# Tuning a nanobody against a plant leucine-rich repeat protein

The surface this nanobody covers has two parts: strands that mix charged and hydrophobic side chains, and adjoining loops rich in aromatic rings and amides. It belongs to a leucine-rich repeat-containing N-terminal plant-type domain-containing protein from Brassicaceae.

Target sequence: MSSPQLSKLDFSYNDFSGHIFQGLGRCLRLSVLRAGFNNLSGEIPSDIYNLSKLEQLFLPANQLTGKIDNNITRLKKLTSLELYFNHLEGEIPMDIGKLSSLQLHINNLTGLRALAF

Starting nanobody: QVQLQESGGGLVMTGGSLRLSCAVSGRTSNIALVAWFRQAPGKEREFVSGMRWRNGGIYSADSVKDRFTISRDKTKNTVYLQMNSLKPEDTAVYYCAAIAREYDYGNGSYDPYFYWGQGTQVTVSS

The structures and binding effects described here come from prediction, so they are plausible estimates and not measurements. Numbering runs sequentially along each chain.

At the start, the binder's CDR2 lies against the target's loops, where its Arg52 and Tyr59 hydrogen-bond to the backbone. CDR3 covers target Tyr13, Arg34 and Phe58. Each candidate is built from and compared with the template, the best design so far.

## L33V+I58T+Y59D+Y110F

What happens when replacements span all three CDRs?

The combination is predicted to be deleterious. Binder Tyr59 rests against target Ala61, Phe85 and His87, whereas Asp59 meets target Ala116 in a shifted pose. Binder position 33 also leaves target Phe85, and binder Arg52 loses target Phe37. A small acid probably suits this patch poorly, though the four replacements cannot be separated.

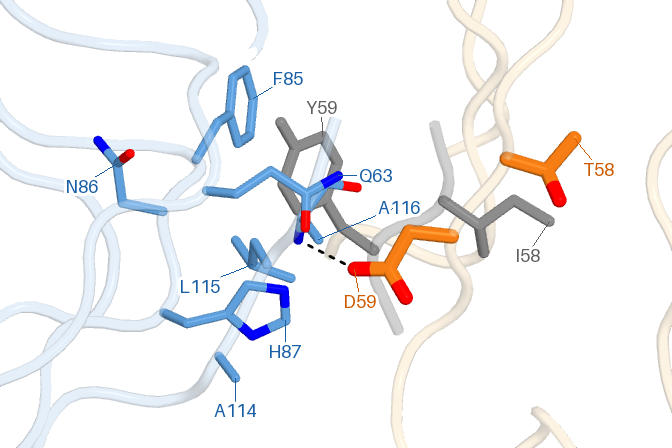
Y59D and I58T near target Phe85, His87 and Ala116, with old side chains gray, new ones orange and target residues blue. Here and below, any dashes link polar atoms that lie close in one sampled model; the discussion ignores those that don't recur across predictions.

## Y110R+D111F

How does CDR3 fare with arginine and phenylalanine here?

This pair is predicted to be deleterious. Binder Phe111 lies against target Arg34 but cannot form aspartate's salt bridge. Binder Arg110 bonds to the backbone of target Ser12 while losing the backbone hydrogen bond to target Tyr13. The missing charge pair is a likely cost.

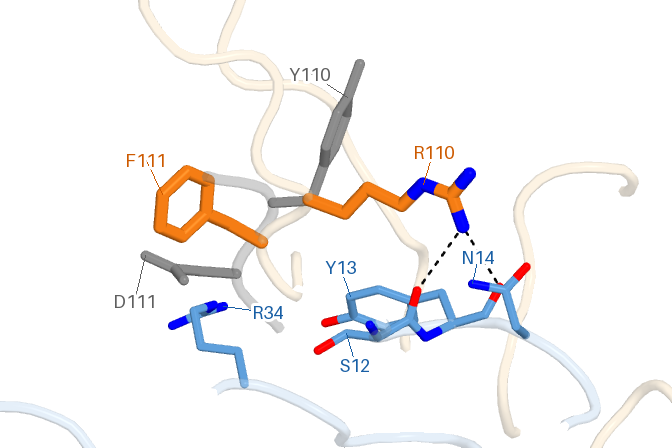
Y110R and D111F beside target Ser12, Tyr13 and Arg34.

## R101K+S109Y

What comes of swapping one basic residue for another and enlarging a serine?

The change is predicted to be beneficial, and both replacements enter the template. Binder Ser109 touches only target Arg34, while Tyr109 also covers target Asp10 and Val32. Binder Lys101 keeps arginine's contact with target Tyr13. The ring's wider coverage plausibly outweighs some packing lost elsewhere, although neither replacement is tested alone.

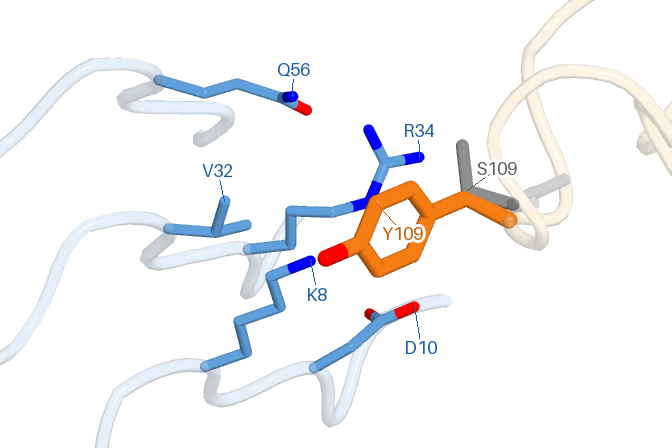
S109Y with target Asp10, Val32 and Arg34.

## R52L+K101V

Can two basic residues give way to branched hydrophobic ones?

Doing so is predicted to be deleterious. Binder Arg52 lies against target Phe37 and hydrogen-bonds to the surrounding backbone, but Leu52 only grazes target Ala61 and Gln63. Leucine may lack the reach for this site. Binder Val101 still meets target Tyr13, while binder Tyr109 loses target Asp10.

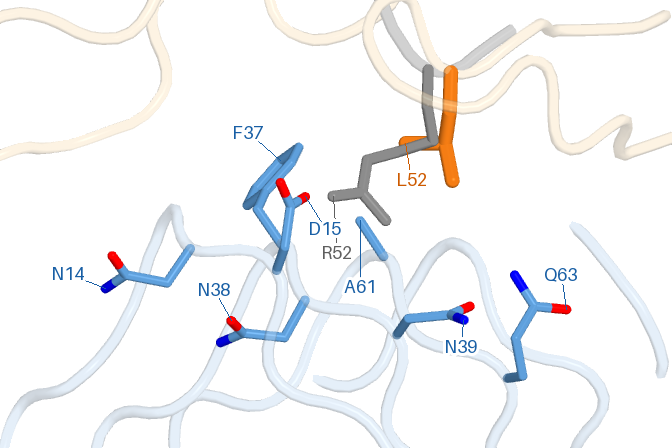
R52L among target Phe37, Asn38, Ala61 and Gln63.

## A32W+Y59Q+Y110Q+D111Y

What if two aromatic rings are removed and two added elsewhere?

The result is predicted to be strongly deleterious. No reliable placement of the binder emerges, so there are no new contacts to interpret. All four positions touch the target in the template, including the small binder Ala32 against target Tyr13 and Phe37, where tryptophan may not fit.

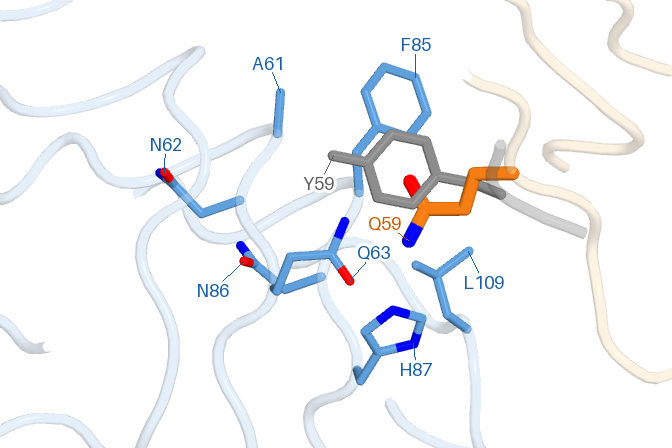
Y59Q with target Ala61, Asn62, Phe85 and His87.

## Y59W+Y109D

How do tryptophan and aspartate compare with two tyrosines?

Together they are predicted to be neutral, and the template stays. Binder Trp59 preserves packing against target Ala61 and Phe85 and bonds to the loop backbone. Binder Asp109 gains a salt bridge with target Lys8 but sits near the like-charged target Asp10, so attraction and repulsion may roughly cancel.

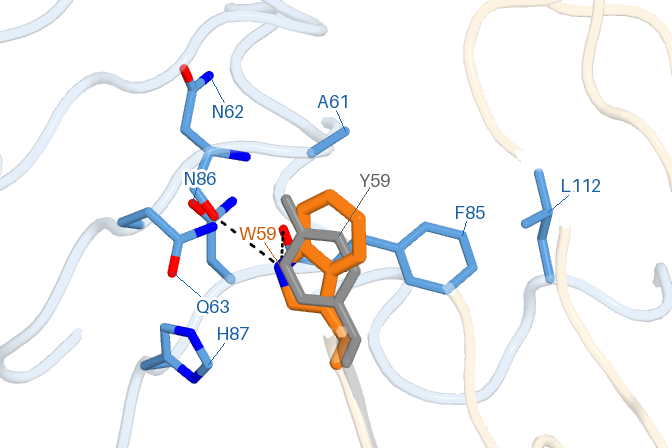
Y59W beside target Ala61, Asn62, Phe85 and Asn86.

## R52M+G57A

What do methionine and alanine do in CDR2?

They are predicted to be beneficial and are carried forward. Binder Met52 gives up arginine's hydrogen bonds but packs against target Phe37 and Ala61. Its long, flexible chain may fill a space that leucine cannot. Binder Ala57 only brushes target Gln63, though replacing glycine could steady the loop, and binder Ile99 regains target Phe85. Either replacement may contribute.

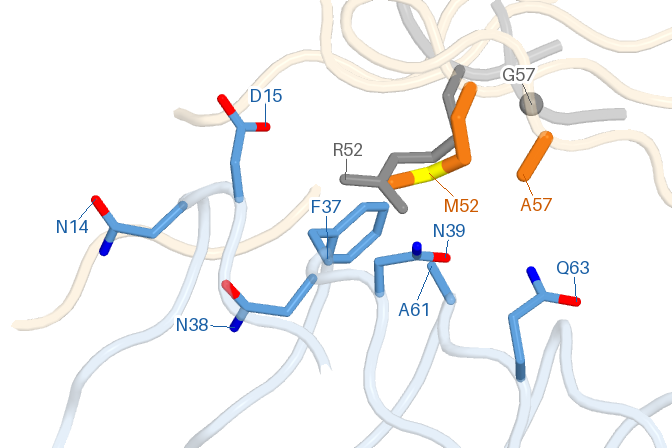
R52M and G57A near target Phe37, Ala61 and Gln63.

## I58H+Y59M

What follows when histidine and methionine occupy these neighboring positions?

The effect is predicted to be neutral, leaving the template unchanged. Binder Met59 loses tyrosine's hydrogen bonds yet lies against target Phe85, Asn86, His87 and Asn108, suggesting that broad packing can compensate. Binder His58 makes no lasting contact.

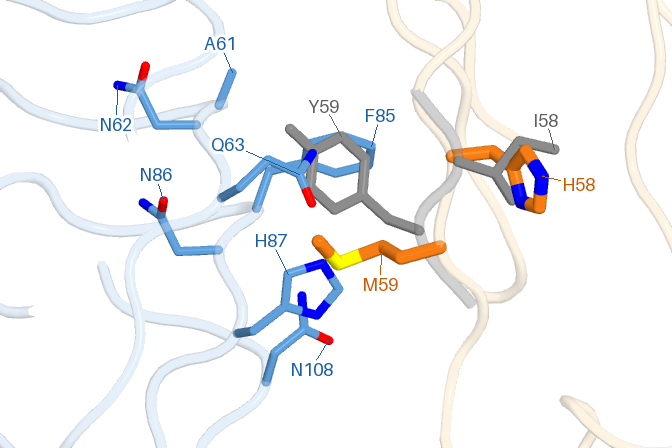
Y59M and I58H with target Phe85, Asn86, His87 and Asn108.

## Y109R+P112F

How does CDR3 respond to a new positive charge and a ring in place of proline?

This candidate is predicted to be strongly deleterious. Binder Arg109 loses tyrosine's packing and approaches the similarly charged target Arg34. Binder Phe112 touches more of the target than proline does, but the pose moves and binder Tyr110 loses target Tyr13. Repulsion and an altered loop shape are both plausible causes.

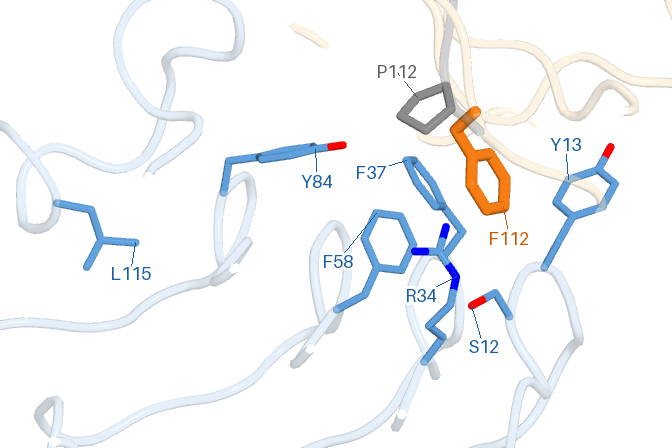
P112F among target Ser12, Tyr13, Phe37 and Phe58.

## Y109E+D111Y

Can the ring and the acidic group trade places?

The exchange is predicted to be deleterious. Binder Glu109 takes over the salt bridge with target Arg34, but the ring's packing disappears and binder Tyr111 scarcely reaches target Tyr13. The backbone of binder Tyr110 also loses its bond to that residue. A salt bridge alone appears insufficient.

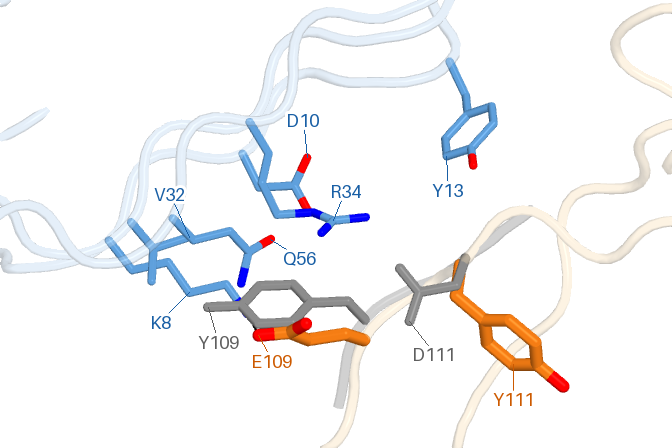
Y109E and D111Y near target Asp10, Tyr13, Val32 and Arg34.

## R54A+Y109F

What is the effect of trimming an arginine and removing a hydroxyl?

It is predicted to be neutral, and neither replacement is kept. Binder Phe109 covers the same target residues as tyrosine, suggesting that the ring matters more than the hydroxyl. Binder Ala54 loses the salt bridge to target Asp15, perhaps offset by a new hydrogen bond there from binder Asn55.

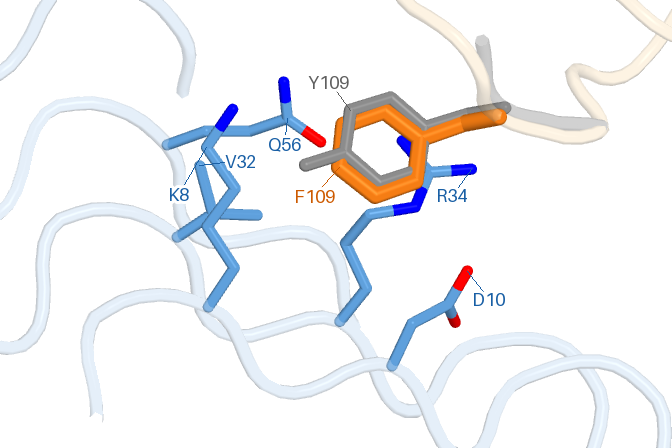
Y109F with target Asp10, Val32 and Arg34.

## I58N+Y110V

How do asparagine in CDR2 and valine in CDR3 perform?

These replacements are predicted to be deleterious. The contacts explain little: binder Asn58 still skims target His87, and binder Val110 retains the backbone bonds and packing. The one visible loss is between binder Ala32 and target Tyr13.

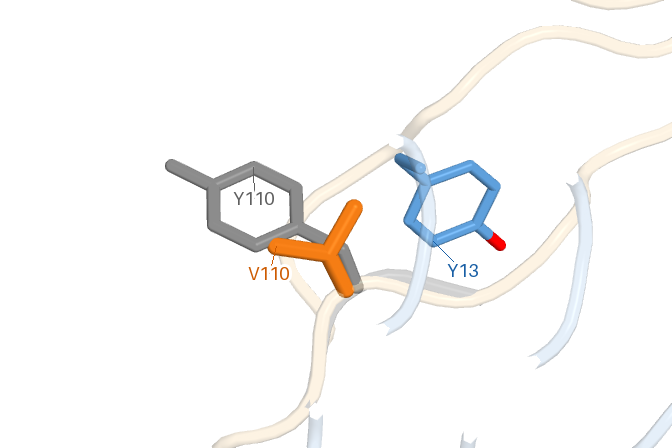
Y110V beside target Tyr13.

## R54N+K101Y

What if two positive side chains become uncharged?

The outcome is predicted to be deleterious. Binder Asn54 loses the salt bridge with target Asp15, while binder Tyr101 stays against target Tyr13. Since the R54A candidate tolerates losing that bridge, the cause may lie in other packing: binder Ala32 leaves target Tyr13, and binder Met52 leaves target Ala61.

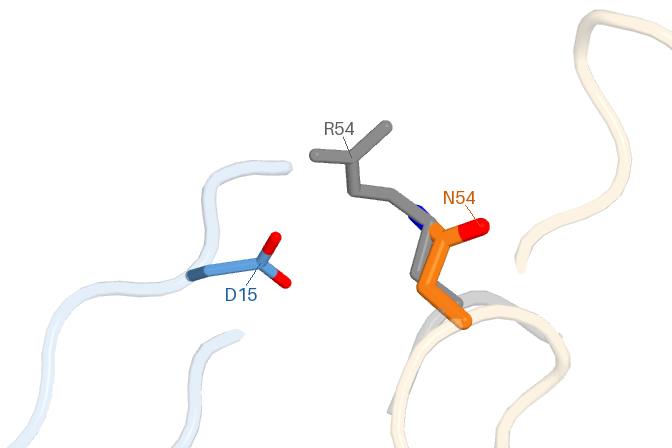
R54N next to target Asp15.

## N55V+A100V+D111E+F114W

What results from two valines, a longer acid and a larger ring?

The set is predicted to be beneficial, and all four join the template. Binder Val55 turns a glancing contact into packing against target Asp15 and Asn39. Binder Trp114 reaches target Phe85, where phenylalanine has no stable contact. Binder Glu111 keeps the bridge to target Arg34, and binder Val100 stays off the interface. Added packing around a preserved charge pair is a reasonable explanation, though no single replacement can be credited.

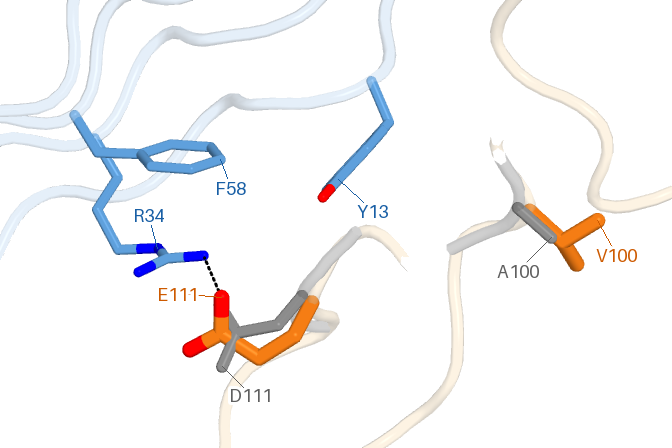
D111E and A100V with target Tyr13, Arg34 and Phe58.

## M52A+A57T+Y59R+P112L

What does reshaping CDR2 while replacing the CDR3 proline do?

It is predicted to be strongly deleterious. Binder Ala52 loses methionine's contacts with target Phe37 and Ala61. Binder Thr57 and Arg59 form hydrogen bonds and Leu112 keeps proline's partners, but the pose shifts and binder Ala32, Val55 and Ile99 each lose a contact. The new bonds apparently cannot make up for the disturbed fit.

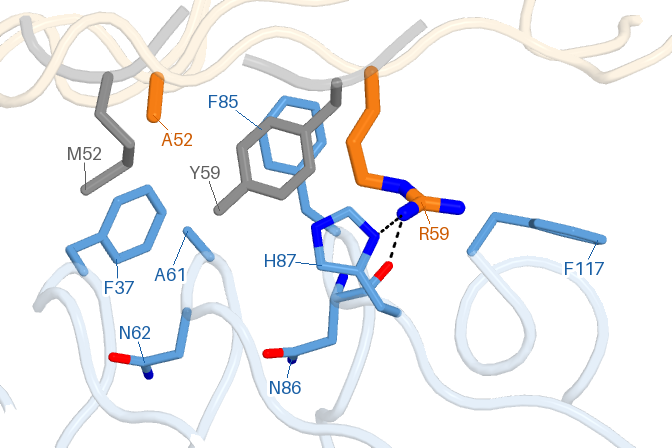
Y59R and M52A near target Phe37, Ala61, Phe85 and His87.

## The resulting design

The best design carries R52M+N55V+G57A+A100V+R101K+S109Y+D111E+F114W. Together these replacements are predicted to be strongly beneficial relative to the start, and the interface is modelled with confidence.

Final sequence: QVQLQESGGGLVMTGGSLRLSCAVSGRTSNIALVAWFRQAPGKEREFVSGMMWRVGAIYSADSVKDRFTISRDKTKNTVYLQMNSLKPEDTAVYYCAAIVKEYDYGNGYYEPYWYWGQGTQVTVSS

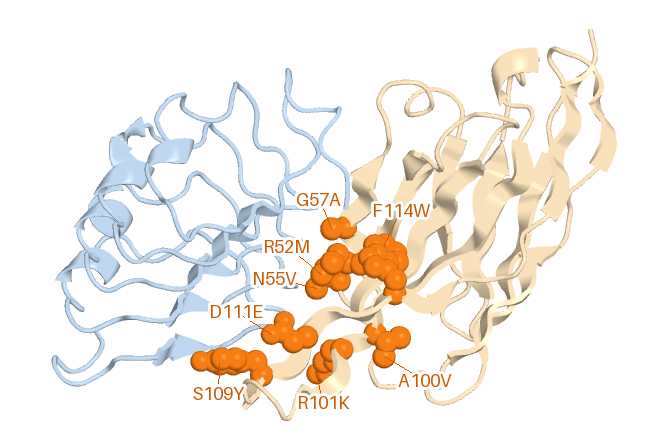
The final complex, with the target pale blue, the binder pale orange and side chains that differ from the start as orange spheres.

## What does this target want from a binder?

In CDR3, the predictions favor an aromatic ring at 109 over target Asp10, Val32 and Arg34, with aspartate or glutamate at 111 pairing with that arginine. They also favor keeping binder Tyr110, whose backbone bonds to target Tyr13 and Arg34, and binder Pro112 against target Phe37 and Phe58.

Over the target's loops, they favor hydrophobic packing from binder Met52, Val55 and Trp114, with a small residue retained at 32. Binder position 59 suits a large uncharged side chain: tyrosine, with tryptophan or methionine apparently tolerated.

The candidates with poorer predictions suggest avoiding a charge at 59, arginine at 109, a ring at 111, shorter side chains at 52 and replacement of binder Tyr110 or Pro112. Because every candidate combines replacements, these preferences remain inferences.